# An antibody Fv against a streptococcal DUF4649 protein

The target was a DUF4649 family protein from Streptococcus thoraltensis, and the sequence used may represent one domain of it.

Target sequence: MLIITYLNDVKQEKEISYESYDAYRQAQMACMVGISDHFPVIKVLYKGEEIDYSGNFGNLFYALDKKI

The binder was an antibody Fv, made of heavy-chain (HC) and light-chain (LC) variable domains.

Starting sequence: VH: EVQLVESGGGLVQPGGSLRLSCAASGYSLYRKHVHWVRQAPGKGLEWVGMIFPYFGFTRFNPNFKDRFTISADTSKNTAYLQMNSLRAEDTAVYYCATKSSSTRTFDYWGQGTLVTVSS VL: DIQMTQSPSSLSASVGDRVTITCKSSQSLYSKDVEVNFLAWYQQKPGKAPKLLIYWASRLQSGVPSRFSGSGSGTDFTLTISSLQPEDFATYYCQQGVTLPLTFGQGTKVEIK

Predicted starting complex, target first:
Amino acid sequence: MLIITYLNDVKQEKEISYESYDAYRQAQMACMVGISDHFPVIKVLYKGEEIDYSGNFGNLFYALDKKI
Amino acid sequence: EVQLVESGGGLVQPGGSLRLSCAASGYSLYRKHVHWVRQAPGKGLEWVGMIFPYFGFTRFNPNFKDRFTISADTSKNTAYLQMNSLRAEDTAVYYCATKSSSTRTFDYWGQGTLVTVSS
Amino acid sequence: DIQMTQSPSSLSASVGDRVTITCKSSQSLYSKDVEVNFLAWYQQKPGKAPKLLIYWASRLQSGVPSRFSGSGSGTDFTLTISSLQPEDFATYYCQQGVTLPLTFGQGTKVEIK
Repeated sequence: MLIITYLNDVKQEKEISYESYDAYRQAQMACMVGISDHFPVIKVLYKGEEIDYSGNFGNLFYALDKKI
Repeated sequence: EVQLVESGGGLVQPGGSLRLSCAASGYSLYRKHVHWVRQAPGKGLEWVGMIFPYFGFTRFNPNFKDRFTISADTSKNTAYLQMNSLRAEDTAVYYCATKSSSTRTFDYWGQGTLVTVSS
Repeated sequence: DIQMTQSPSSLSASVGDRVTITCKSSQSLYSKDVEVNFLAWYQQKPGKAPKLLIYWASRLQSGVPSRFSGSGSGTDFTLTISSLQPEDFATYYCQQGVTLPLTFGQGTKVEIK
């Protein structure tokens, strides 16, 4: 389970979850995400553990590729 | 300014091969999804396939099974559509485009290149 | 695969007319995860690439005139041009963004009467 908390364009906290890291990768690689790349990421949980990340939604993809 | 320019279209005989190019400027293709969409004369739009150059990841419309491949050369900032075993029904204008992940729409398009398959 | 069906296939209209075009999908385009419908509308003029008009069923793309509007949810969607202008004579396509292969409606040609 990968859970990403981000701020949308009106600065509301929103959450999206993926059943696995592979599901997240497939969505990103196929350009089928639905969330703007520039939205700030607040928190990233992977298998219940917080991942240290600061940045936007788009760059998270490349950061997780290096960590997972 | 983001620009996409297709090239390599022309007249080819049935059974032939052709490679189309999509040269990008104003941004790097490396972290951008490049899609190919075609339009037969007087017909609608058909998604051909895509590449994500960062991982070399590709997907294709099953209608083109094993006849088309997509590649990229990031040093030239160019994506390619290799078309083999061409048929008359492949006659179309071929567009390359970028897709927005957030809206899942094609936001930048090239002007297209015409491929005519005829004997 | 998600099939997209547009109606009508063509229509004739005069400048100033209100024009509506419908698009029906074989499956729901609503995403609970992001709370939008992944339905887009494009305009295409002869010899030109398509131009994005509307995304998420109802949001106008930057630079698109406000006479264009989109509505609908789930499987039924509508593009409306409130007062047709001379530059609006074109072919219009809907597109689903839910699953690969991405699919388009067959197009609606809007012609001058």

The site centred on the target's helical Q26, Q28, M29 and A30 and the following loop, which begins at C31. It was flanked by a helix bearing F61, Y62 and D65 and a strand bearing K14 and I16. Binder residues are marked HC or LC and numbered sequentially along each chain, not by an antibody scheme; unmarked residues are the target's.

Nothing was tested at the bench, so every structure and every effect on binding is a model's prediction. Each mutant was built from the current lead, the best design up to that point, and compared with it.

## The heavy chain over the central helix and loop

The HC S101L form of the binder was predicted to grip the target less tightly. In CDR-H3, the serine had rested against C31 and hydrogen-bonded to the backbones of V33 and G34. The mutant could not be docked reliably, but a purely hydrocarbon side chain may be ill suited to these polar surroundings.

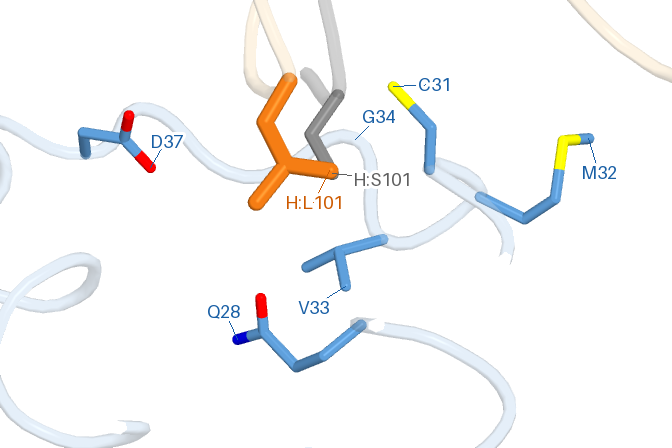
HC S101L beside target C31, V33 and G34, with the old side chain in gray, the new one in orange and target residues in blue. Each close-up shows one of several predicted models, with close polar atoms joined by dashes; some don't hold up in repeat predictions, and the text doesn't count them.

The paired replacements HC F52W and HC F57L were computed to be unfavorable for binding. Both CDR-H2 phenylalanines had covered M29, with HC F52 also reaching F61 and Y62, and HC F57 reaching Q26 and A30. Enlarging one ring and removing the other may have spoiled the fit, though no dependable structure emerged to separate their effects.

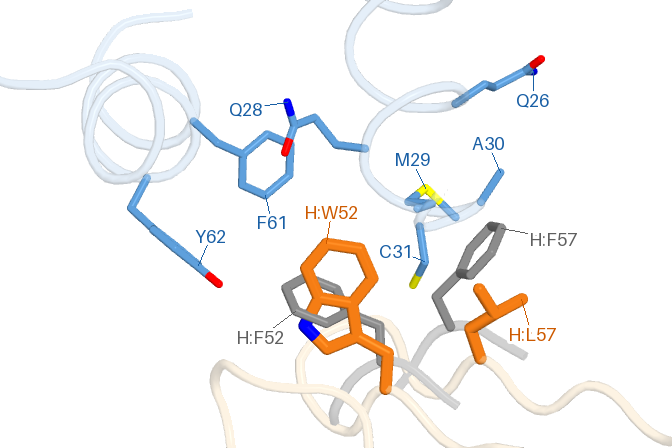
HC F52W and HC F57L near target Q26, M29, A30, F61 and Y62.

With HC F57W, HC S101L and HC R104M together, the modelled hold became far looser. HC R104 had lain against M32 and hydrogen-bonded to the backbones of M32 and V33, bonds a methionine side chain cannot donate. The binding geometry was uncertain, and no one replacement could be blamed.

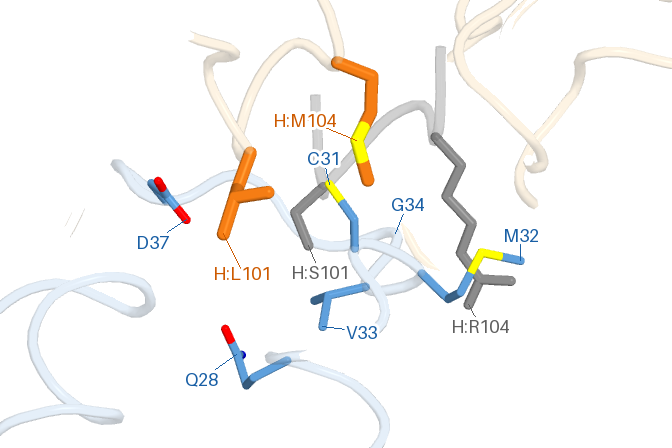
HC S101L and HC R104M along target C31, M32, V33 and G34.

The verdict on HC R31Y, HC H33Y and HC R104G was a far worse predicted binder. In CDR-H1, HC R31 had touched Y62, while HC H33 had met C31 and bonded to the backbones of Q28 and M29. Again the model found no convincing arrangement. Removing two side chains that bonded to the target's backbone was a plausible cause, and the starting design remained the current lead.

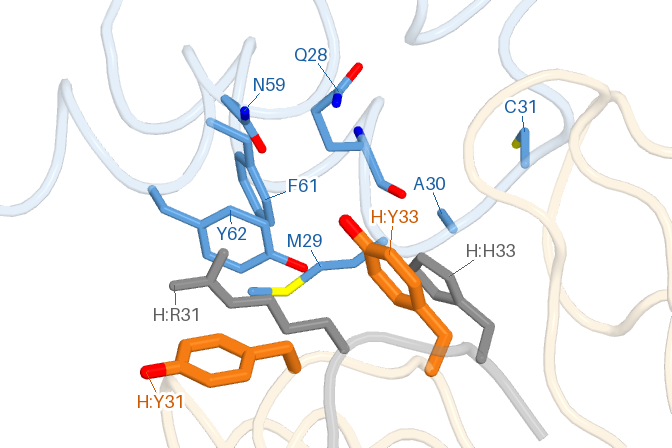
HC H33Y and HC R31Y near target Q28, M29, C31 and Y62.

## CDR-H2 and CDR-H3, from the flanking helix to the loop

Predicted affinity went up for HC F55R. The phenylalanine had lain against M29, F61 and the acidic D65. Arginine kept the M29 contact and formed a salt bridge with D65, while neighbouring HC Y54 gained contact with F61 and a hydrogen bond to D65. These gains apparently outweighed the arginine's closeness to the like-charged R25, and the mutant became the current lead.

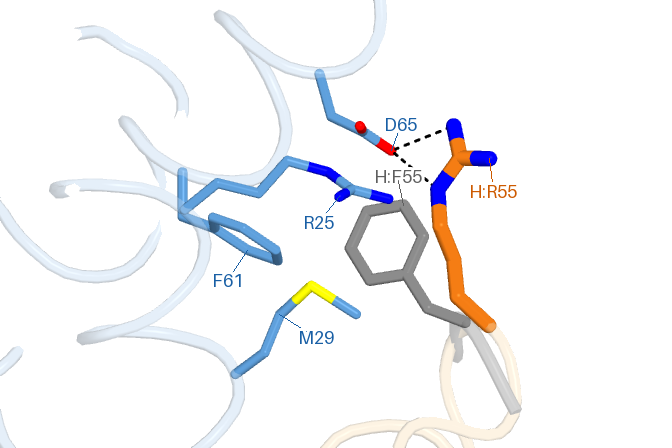
HC F55R among target R25, M29, F61 and D65.

The mutant with HC G56S and HC S101R was expected to grip more tightly. HC position 56 made no lasting contact before or after. HC R101 preserved the C31 contact and the backbone bond with G34, adding a hydrogen bond to Q28 and a salt bridge with D37. Peripheral contacts with Y62, I35 and M32 lapsed. The arginine's polar reach was the likelier source of the gain, but it was not isolated, and both replacements were carried forward.

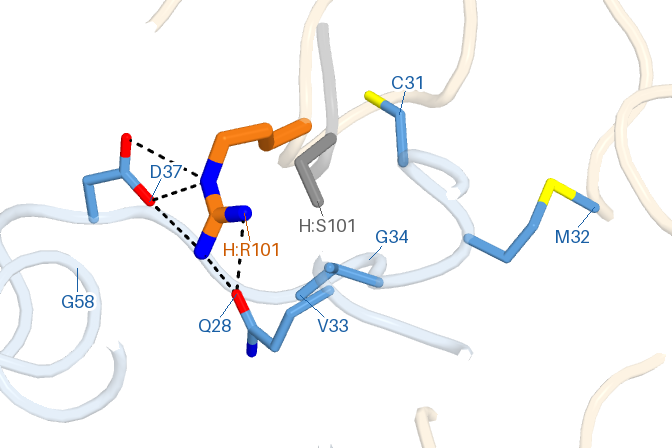
HC S101R with target Q28, C31, G34 and D37.

HC Y54K proved strongly unfavorable in the model. The tyrosine had spread across F61, Y62 and D65 and hydrogen-bonded to D65. The mutant yielded no trustworthy complex. Although lysine could in principle pair with D65, it probably could not substitute for a ring lying against two aromatic residues.

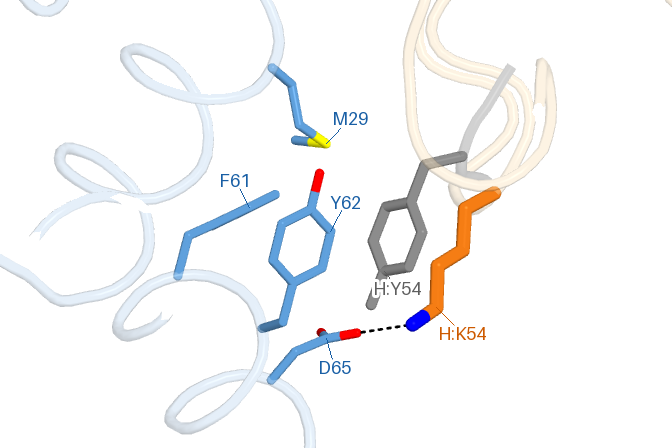
HC Y54K facing target F61, Y62 and D65.

HC K99M tightened the computed hold. This CDR-H3 lysine had touched C31 and bonded to its backbone; methionine kept only the packing. HC F52 regained Y62, while HC R104 lost its bond to the M32 backbone. A gain despite lost hydrogen bonds suggested that a neutral side chain was easier to bury here than a charged one. The replacement joined the current lead.

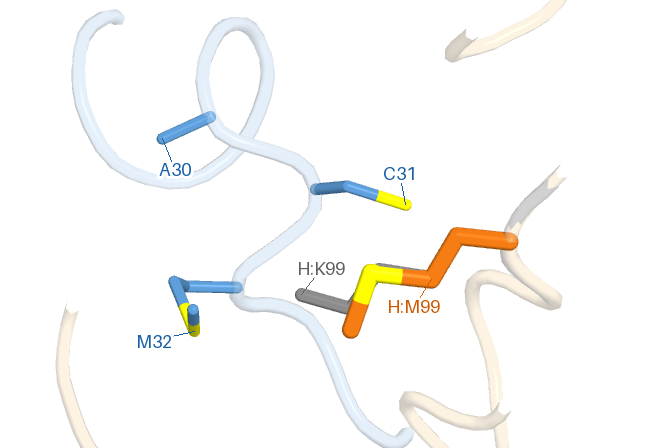
HC K99M next to target A30, C31 and M32.

## The rim of the site and the light chain

HC R31Y, now on its own, came out worse in prediction. Tyrosine touched Y62 just as arginine had. Elsewhere, HC H33 gained a bond to the C31 backbone and HC Y54 reached M29, but HC F52 lost F61 and LC L100 lost M32. This mixed exchange did not clearly explain the decline.

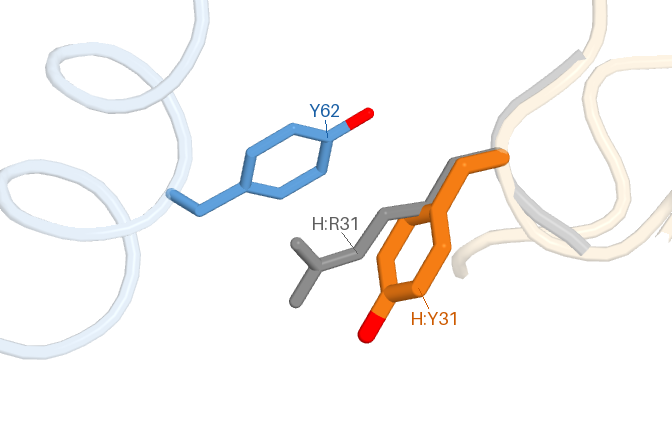
HC R31Y beside target Y62.

Predicted affinity fell with HC S102T. Serine and threonine both rested on S36, and LC V34 gained a contact with G34. The contacts offered no reason for the loss.

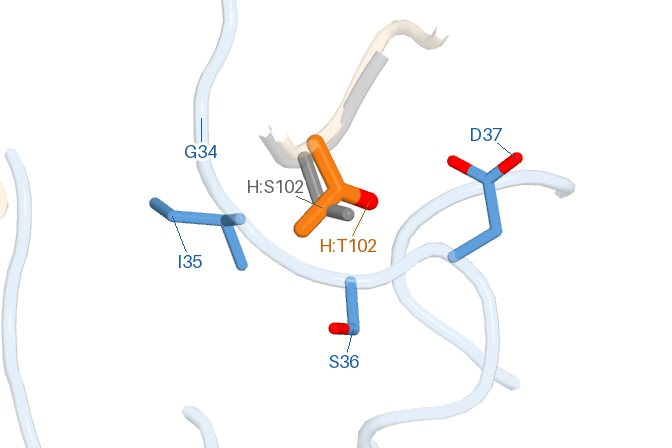
HC S102T near target G34, I35, S36 and D37.

The form carrying LC L100P and LC L102F had a weaker modelled grip. In CDR-L3, proline retained the first leucine's contact with M32, and phenylalanine pressed on M32 where the second had only grazed it. HC H33 gained a bond to the C31 backbone, but HC R59 lost its bond to Q26. Extra cover for M32 thus brought no net benefit, perhaps because the pair shifted the fit elsewhere.

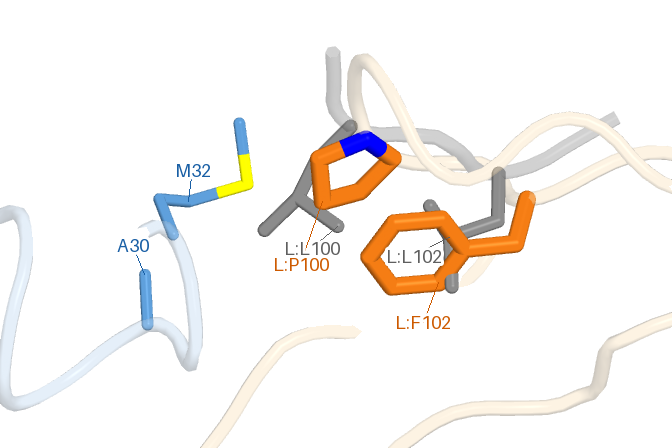
LC L100P and LC L102F near target A30 and M32.

The combination of HC S102W, LC G97A and LC V98F was favorable for predicted binding. Where serine had met only S36, tryptophan spanned D9, I35, S36 and F39. Both LC positions merely brushed M32, before and after. HC R101 gained a bond to the Q28 backbone and HC R55 no longer lay close to R25, though HC F52 lost Y62. The broad indole ring was the most plausible contributor, but it was never tested alone. All three replacements entered the current lead.

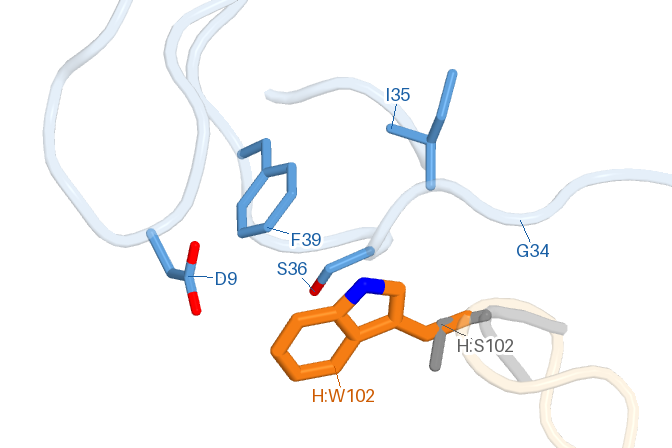
HC S102W among target D9, I35, S36 and F39.

## The central helix, the strand and CDR-H1

HC F57I with LC D33M loosened the expected hold. Isoleucine kept M29 but lost the phenylalanine's contact with A30. In CDR-L1, methionine retained the aspartate's contact with I16 and added Y18. HC F52 recovered Y62, but the LC E35 salt bridge with K14 and the HC R101 bond to the Q28 backbone disappeared. The lost ring and polar links may have outweighed the new packing; either replacement could have been responsible.

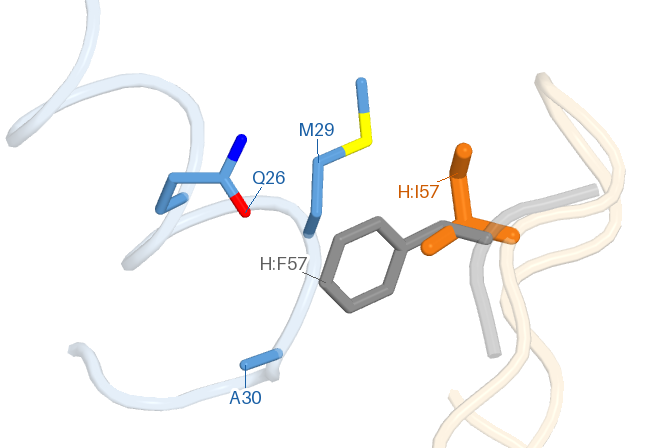
HC F57I near target Q26, M29 and A30.

HC H33L was, by computation, far worse. Leucine packed against A30 and C31 but could not reproduce histidine's hydrogen bonds to the Q28 and M29 backbones. HC R101 also lost its packing against D37, and HC R55 again approached R25. Covering backbone groups without giving them a bonding partner was the likely cost.

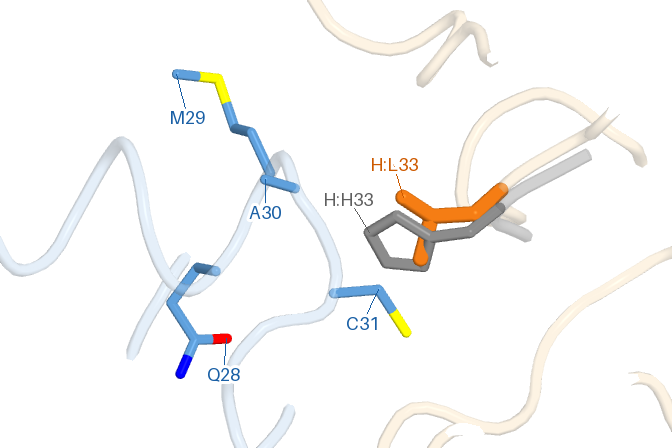
HC H33L against target Q28, M29, A30 and C31.

Predicted affinity stayed about the same for HC R31N. The shorter asparagine scarcely reached Y62, suggesting that arginine's contact there contributed little. The current lead was retained.

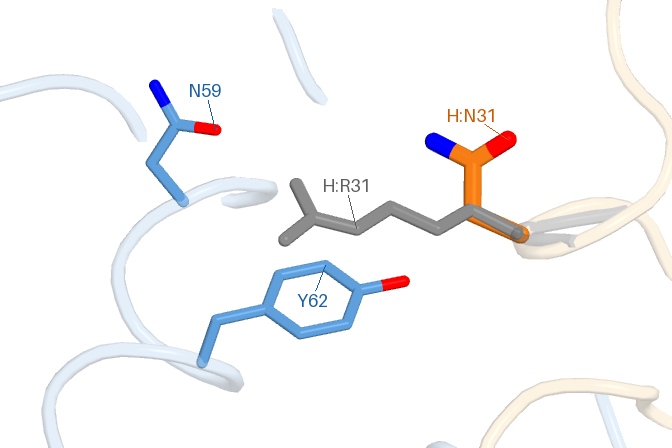
HC R31N near target N59 and Y62.

## The interface as a whole

The best design carried HC F55R, HC G56S, HC K99M, HC S101R, HC S102W, LC G97A and LC V98F. It was predicted to bind far better than the starting design, and its interface was modelled with confidence.

Best design: VH: EVQLVESGGGLVQPGGSLRLSCAASGYSLYRKHVHWVRQAPGKGLEWVGMIFPYRSFTRFNPNFKDRFTISADTSKNTAYLQMNSLRAEDTAVYYCATMSRWTRTFDYWGQGTLVTVSS VL: DIQMTQSPSSLSASVGDRVTITCKSSQSLYSKDVEVNFLAWYQQKPGKAPKLLIYWASRLQSGVPSRFSGSGSGTDFTLTISSLQPEDFATYYCQQAFTLPLTFGQGTKVEIK

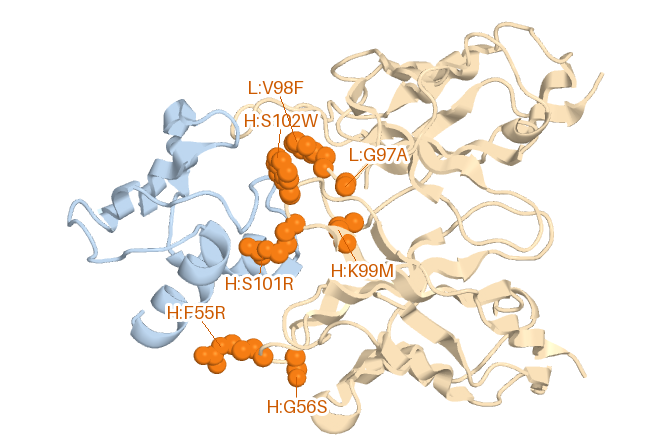
The whole final complex, with the target in pale blue, the binder in pale orange and side chains that differ from the start as orange spheres.

At the centre of this site, the predictions favored hydrogen-bonding partners for the target's backbone, above all HC H33 for Q28 and M29, and probably HC R104 for V33. Beside C31 they preferred neutral HC M99 to lysine. They favored aromatic rings over M29, A30, F61 and Y62, most clearly HC Y54, with HC F52 and HC F57 supported only by combined mutants.

Around this core, the favored design met the target's acids with arginines, HC R55 at D65 and HC R101 at D37, and covered I35 and F39 with HC W102. The evidence for the latter two also came from combined mutants. It kept the links from HC R59 to Q26 and from LC E35 to K14, while HC position 31 tolerated asparagine.

The predictions argued against leucine at HC 33 or HC 101, lysine at HC 54, tyrosine at HC 31 and threonine at HC 102. They also discouraged added hydrophobic contact that came at the expense of established polar links.